Biochemist: The target is a DUF4160 domain-containing protein from Pseudomonadota. Its site mixes greasy and charged side chains on strands with histidine-bearing loops. How does a small binder cover the greasy parts while giving partners to polar groups that lose their water?

The target's sequence is MVTIYRAHGMRFVIYTHDHEPPHVHVLGNGELKVALSPDGALPQLIYAIGMKAADRRRAMDVVLERQAAFMTHWRSIHGDEE

The starting 79-residue minibinder is NKFSRAQLKAMFDEEEESAGEAIMAVREVEAEEGRELSDKERKKIIIENFRKSPKMQKFLRKKGVSADEFADFVVWFIR

Predicted structure:
Amino acid sequence: MVTIYRAHGMRFVIYTHDHEPPHVHVLGNGELKVALSPDGALPQLIYAIGMKAADRRRAMDVVLERQAAFMTHWRSIHGDEE
Amino acid sequence: NKFSRAQLKAMFDEEEESAGEAIMAVREVEAEEGRELSDKERKKIIIENFRKSPKMQKFLRKKGVSADEFADFVVWFIR
């Protein structure tokens, strides 16, 4: 796995064996899985486990703000989106 | 496979606490070993977690889904 960003005591990671639509995992006192959306569209929460509401909100805000950079990281690691 | 992914997703959402415990067990091992586990390794951890959870065993019986099929869904879902 590759940690691509850290904020609010959480790690934003991409797994190297993944082949689903572009997404990131947010690891903290629990986990979020968040789908990356193209062209400035809102990221989509796939699941949330054990993450406090405030941390969930902070994580989703980070993904929205940095989504283009995270997509670039995804493509660099996985090499395609199709 | 007996159930669709949409059906298995609905089951996951219904028993999220116990399913989440299995996922966190996977993430704990990955952190401890400092590496990304394979799907096969992840499934083994999830199955073992399910076997140790009376709440999950009761849920699986209620829904008529095998631990094997539900674990396969969870492995896919957490990729």

Structural biologist: Each mutant is compared with the template, meaning the best design so far. All structures and changes in binding here are computed, with nothing measured at the bench.

Biochemist: What does the binder swap E36K do?

Structural biologist: The modelled interface deteriorates sharply. E36, in a binder loop, hydrogen-bonds to the backbone of target M1, T16 and H17, as well as the latter two side chains, and rests against target Y15. With lysine, the binder has no reliable placement. A hydrogen-bond donor probably cannot replace the accepting carboxylate.

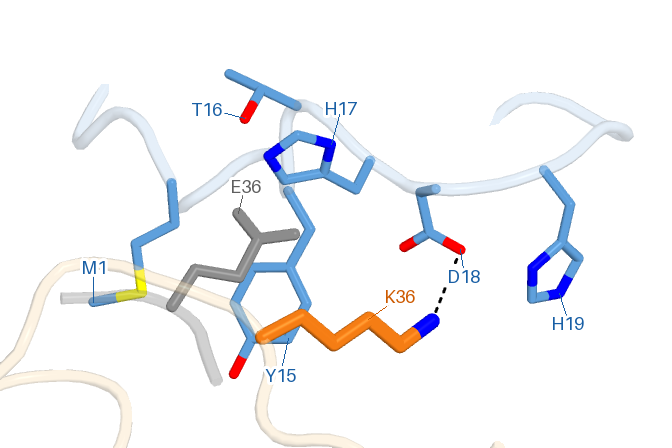
Binder swap E36K, old side chain gray and new orange, with target M1 and Y15 through H19 in blue. Only one of the repeated predictions is pictured each time, with dashes for its possible hydrogen bonds; the text follows the consensus of the predictions, so the two can differ.

Biochemist: What about R27E, E36I and I78V together?

Structural biologist: They are expected to reduce affinity greatly, and the docking becomes uncertain. In the template, R27 on helix 2 forms a salt bridge with target E31 and a hydrogen bond with target Y15, while I78 on helix 5 lies against target Y47. Charge reversal and loss of the loop carboxylate could both hurt, but their effects cannot be separated.

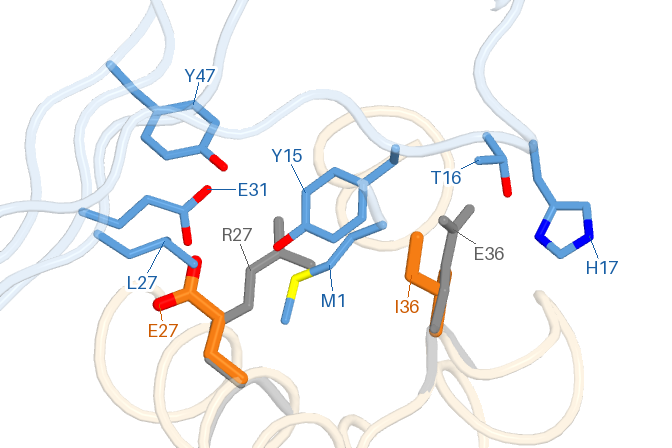
R27E and E36I, overlaid on the template's pose, with target residues including Y15, H17 and E31.

Biochemist: And E16D, on helix 2?

Structural biologist: Predicted affinity holds level, and the template stays. Glutamate only grazes target A48, so the shorter aspartate, which makes no lasting contact, seems to give up little.

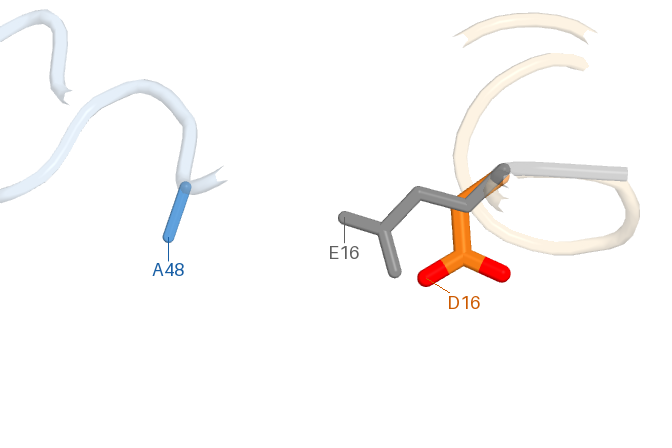
E16D beside target A48.

Biochemist: How does a mutant with F12V, E36R and F77L fare?

Structural biologist: Its modelled interface is far poorer, with no dependable binding position. In the template, F12 on helix 1 brushes target I49, and F77 on helix 5 covers target I46 and Y47. Both shrink, though the positive charge at binder position 36 might suffice to explain the result, judging from E36K.

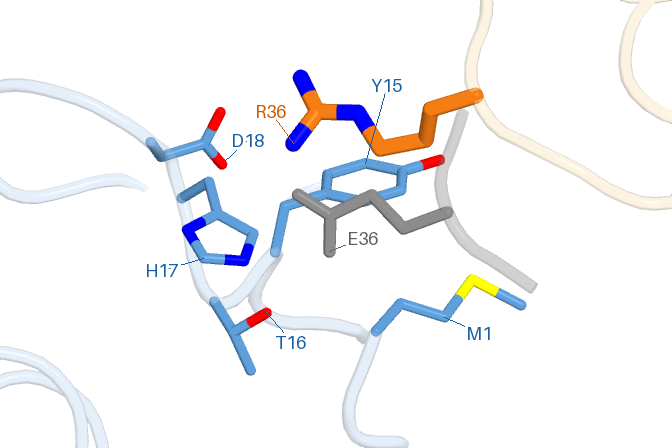
E36R with target M1 and Y15 through D18.

Biochemist: Suppose the swaps are R27L, F77V and I78L.

Structural biologist: Expected affinity falls steeply, and the binder finds no clear seat despite keeping E36. Leucine cannot reproduce the polar bonds of binder R27, and the other swaps reshape the surface facing target I46 and Y47. Any of them could contribute.

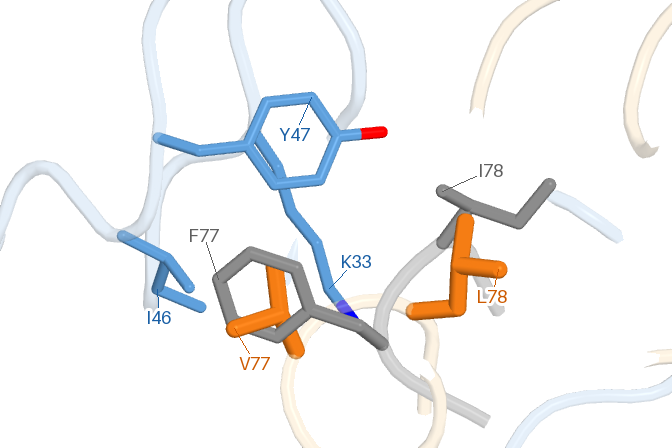
F77V and I78L with target K33, I46 and Y47.

Biochemist: What comes of K9V, E36R and R79G?

Structural biologist: The modelled interface deteriorates badly, leaving no trustworthy contacts to read. In the template, K9 on helix 1 skims target I46, and the backbone of terminal R79 hydrogen-bonds to target H23, H25 and K33. Glycine retains those backbone atoms, so I suspect E36R most, although it is not isolated.

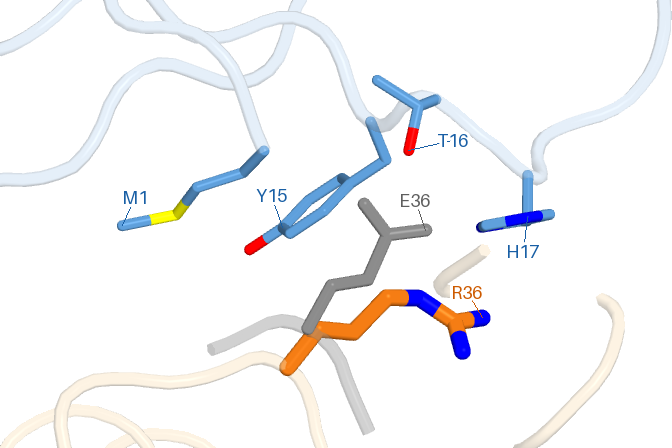
E36R with target M1, Y15, T16 and H17.

Biochemist: And E36F alone?

Structural biologist: A large loss of affinity is predicted, with no settled arrangement. The ring could in principle lie against target Y15, but it cannot take over glutamate's hydrogen bonds.

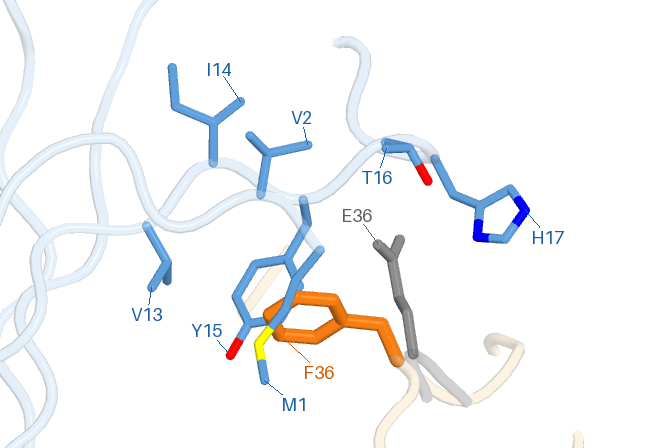
E36F, overlaid on the template's pose, with target M1, V2 and V13 through H17.

Biochemist: What does K9L do?

Structural biologist: The modelled interface is essentially unchanged, so lysine stays. Its glancing contact with target I46 disappears with leucine, apparently at little cost.

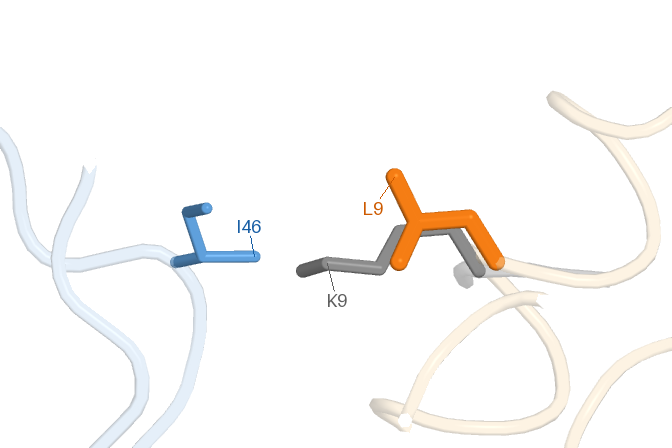
K9L beside target I46.

Biochemist: How about G20W, on helix 2?

Structural biologist: It is expected to reduce affinity severely. The glycine sits just within reach of target I49, and the mutant cannot be placed reliably. Tryptophan probably needs more room than this close approach allows.

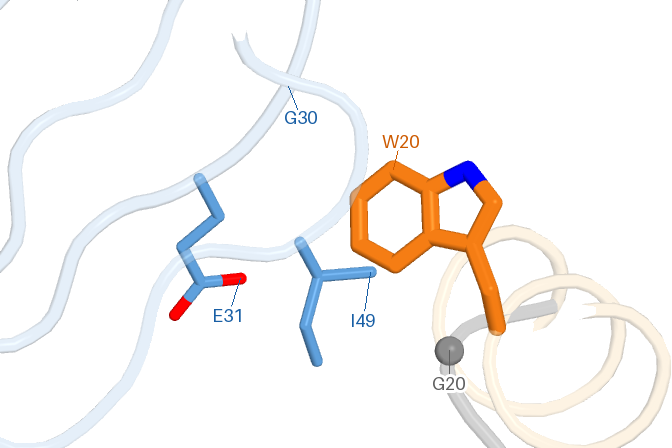
G20W with target G30, E31 and I49.

Biochemist: And I23F, a turn further along?

Structural biologist: The modelled interface deteriorates greatly. Binder I23 nestles against target I49, whereas phenylalanine leaves the docking unresolved. Both are hydrophobic, which points to size or shape as the difficulty.

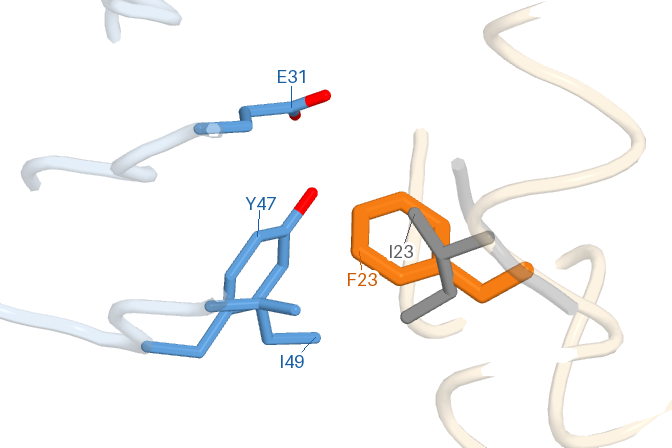
I23F with target E31, Y47 and I49.

Biochemist: What happens with I78M?

Structural biologist: The modelled interface improves, and this mutant becomes the template. Isoleucine leans on target Y47, while methionine lightly touches target D18, H25, K33 and Y47. Binder I23 now meets that tyrosine, and binder R79 exchanges its hydrogen bond to target H25 for bonds to H19 and the H17 backbone. A flexible, unbranched side chain may let its neighbours settle better.

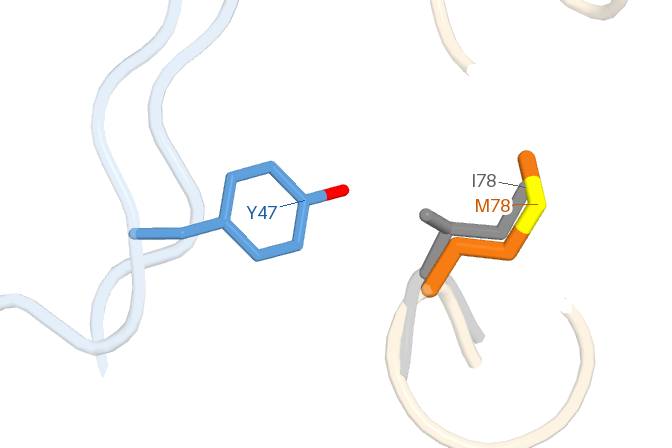
I78M beside target Y47.

Biochemist: From there, what about M24K, F77M and M78L?

Structural biologist: Predicted affinity declines, so none is kept. M24 on helix 2 covers target G30 and I49, but lysine only skims target N29 and G30. Binder M77 retains target Y47 but loses I46, and binder L78 makes much the same light contacts as methionine. Binder K9, F12 and E16 gain contacts, while R79 loses its bond to target H19. Reduced hydrophobic cover is one possible cause.

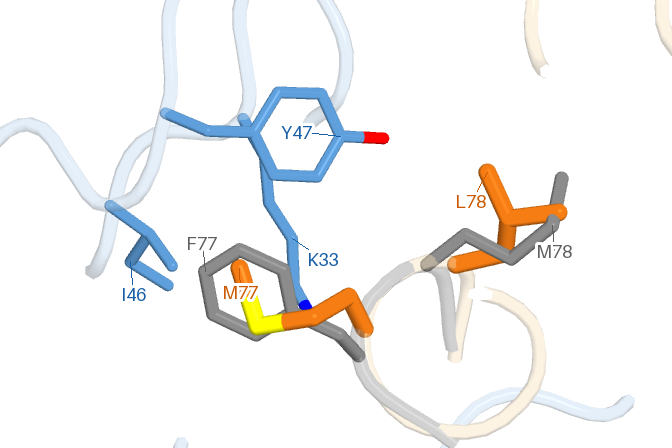
F77M and M78L with target K33, I46 and Y47.

Biochemist: And M78D?

Structural biologist: The modelled interface suffers heavily. Aspartate hydrogen-bonds to target Y47, and binder E30 picks up target Y15, but the new carboxylate lies near target E31. Repulsion between the acids plausibly outweighs those gains.

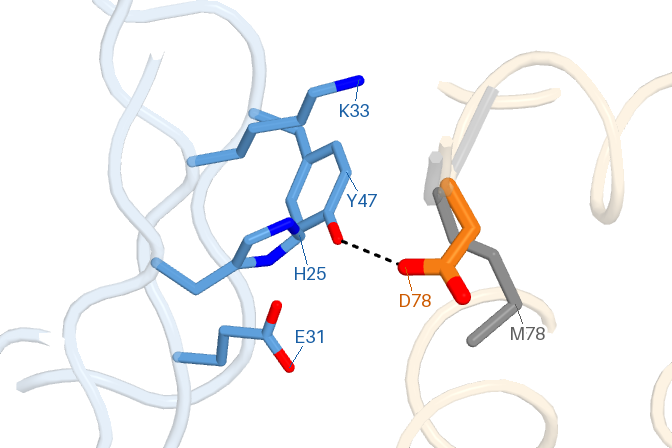
M78D with target H25, E31, K33 and Y47.

Biochemist: How do M24H, E36Q and M78K fare?

Structural biologist: Together they are expected to reduce affinity drastically, and no convincing complex emerges. Two methionines give way to polar residues, and glutamine keeps glutamate's shape without its charge. That charge may matter to the target loop, but this mutant cannot establish it.

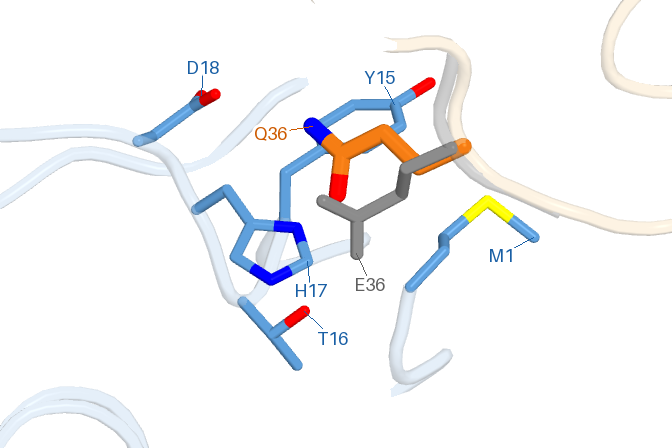
E36Q, overlaid on the template's pose, with target M1 and Y15 through D18.

Biochemist: What about E36H by itself?

Structural biologist: The modelled interface is much worse, with the binder's position in doubt. Histidine can form hydrogen bonds, but presumably cannot gather target M1, T16 and H17 as two carboxylate oxygens can.

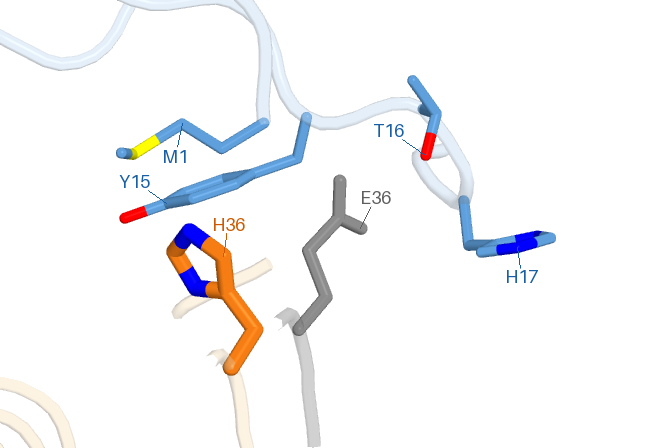
E36H with target M1, Y15, T16 and H17.

Biochemist: What does F77Y change?

Structural biologist: Expected affinity is about the same, and the template stands. Tyrosine preserves the packing against target I46 and Y47 and adds a hydrogen bond to the I46 backbone. The cost of desolvating the hydroxyl, or the loss of binder R79's bond to target H19, may cancel that gain.

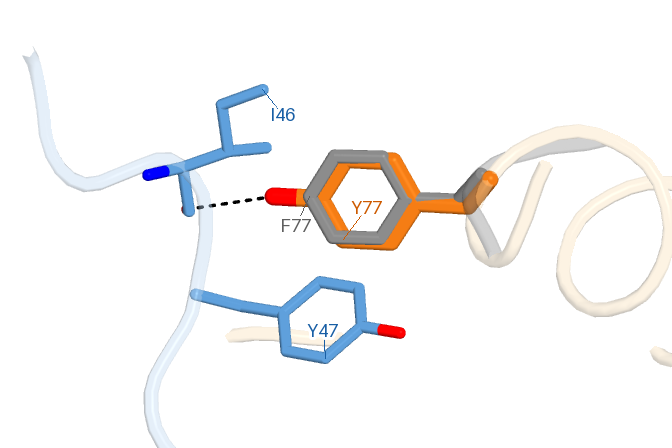
F77Y with target I46 and Y47.

Biochemist: And M24L, A31E and F77L together?

Structural biologist: They are expected to enhance affinity, and all three enter the template. Binder E31, on helix 2, forms a salt bridge with target R11, where alanine had no stable contact. Binder L24 still covers target G30 and I49. Binder L77 keeps target Y47 and a backbone hydrogen bond to target K33, but releases I46.

Binder K9 now engages target I46 and binder F12 meets target Y47, while binder R79 loses its bond to target H19. Similar shifts accompany the poorer M24K, F77M and M78L mutant, so the salt bridge is an attractive explanation, but no single swap can take the credit.

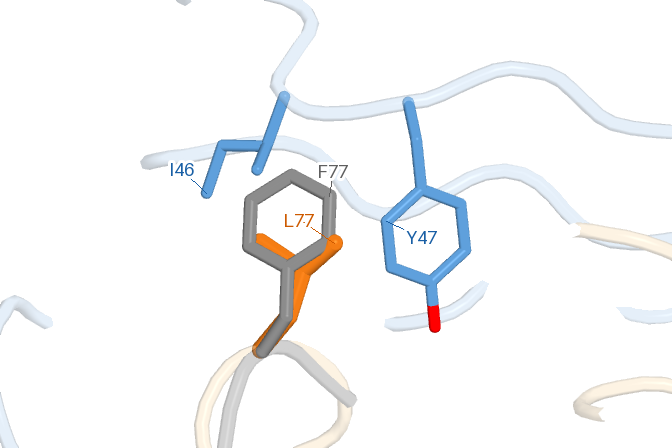
F77L with target I46 and Y47.

Biochemist: What about Q57M, on helix 4?

Structural biologist: The modelled interface is no better or worse, so glutamine remains. Neither side chain has a lasting hold on the target. Binder R79 loses a backbone hydrogen bond to target H23, without evident cost.

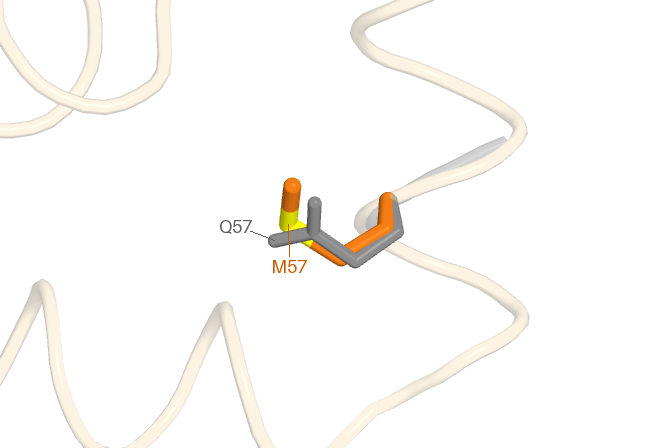
Q57M, with no target residue near enough to draw.

Biochemist: And A22G, on helix 2?

Structural biologist: The modelled interface improves, and the swap is carried forward. Neither residue steadily touches the target, so direct contacts don't explain it. Elsewhere, binder F12 and E16 replace I23 against target I49, and E16 hydrogen-bonds to the backbone of target A48. Glycine might allow the helix to adjust.

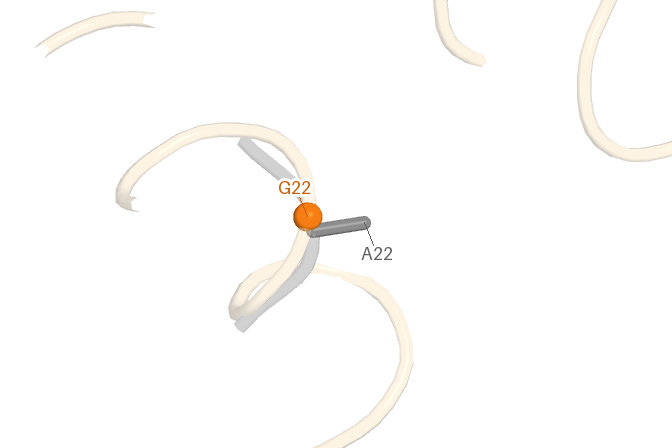
A22G, with no target residue close enough to show.

Biochemist: Which design is best overall?

Structural biologist: The one carrying A22G, M24L, A31E, F77L and I78M. Its interface is confidently modelled and far better than the starting design's.

Its sequence is NKFSRAQLKAMFDEEEESAGEGILAVREVEEEEGRELSDKERKKIIIENFRKSPKMQKFLRKKGVSADEFADFVVWLMR

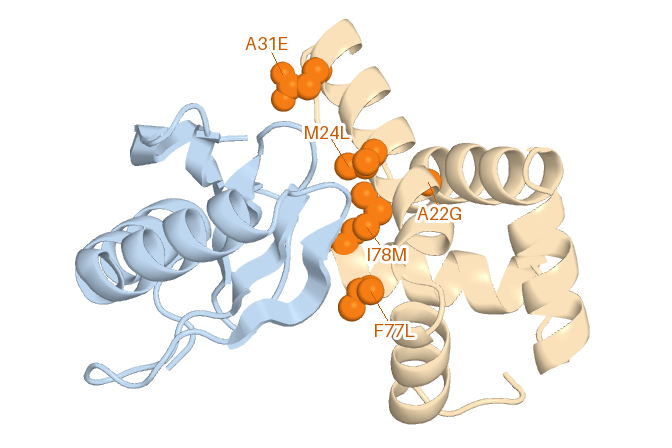
The final complex, with the target pale blue, the binder pale orange and side chains that differ from the start as orange spheres.

Biochemist: So what does this target want from a binder?

Structural biologist: The predictions most clearly favor glutamate at binder position 36, hydrogen-bonding to target M1, T16 and H17. The best design also pairs binder R27 with target E31 and binder E31 with target R11, although neither position is varied alone. Its tail, residues 77 to 79, offers backbone hydrogen bonds to target K33, H25 and H19.

Over target I46 through I49, the predictions favor fitted hydrophobic side chains at binder positions 12, 23, 24 and 77, with binder K9 and E16 bonding to the strand's backbone. Position 77 accommodates phenylalanine, tyrosine or, in the right company, leucine. Methionine is preferred at 78 and glycine at 22, the latter apparently indirectly.

They argue against replacing binder E36, putting a bulky ring at 20 or 23, or placing an acid at 78, near the target's own E31.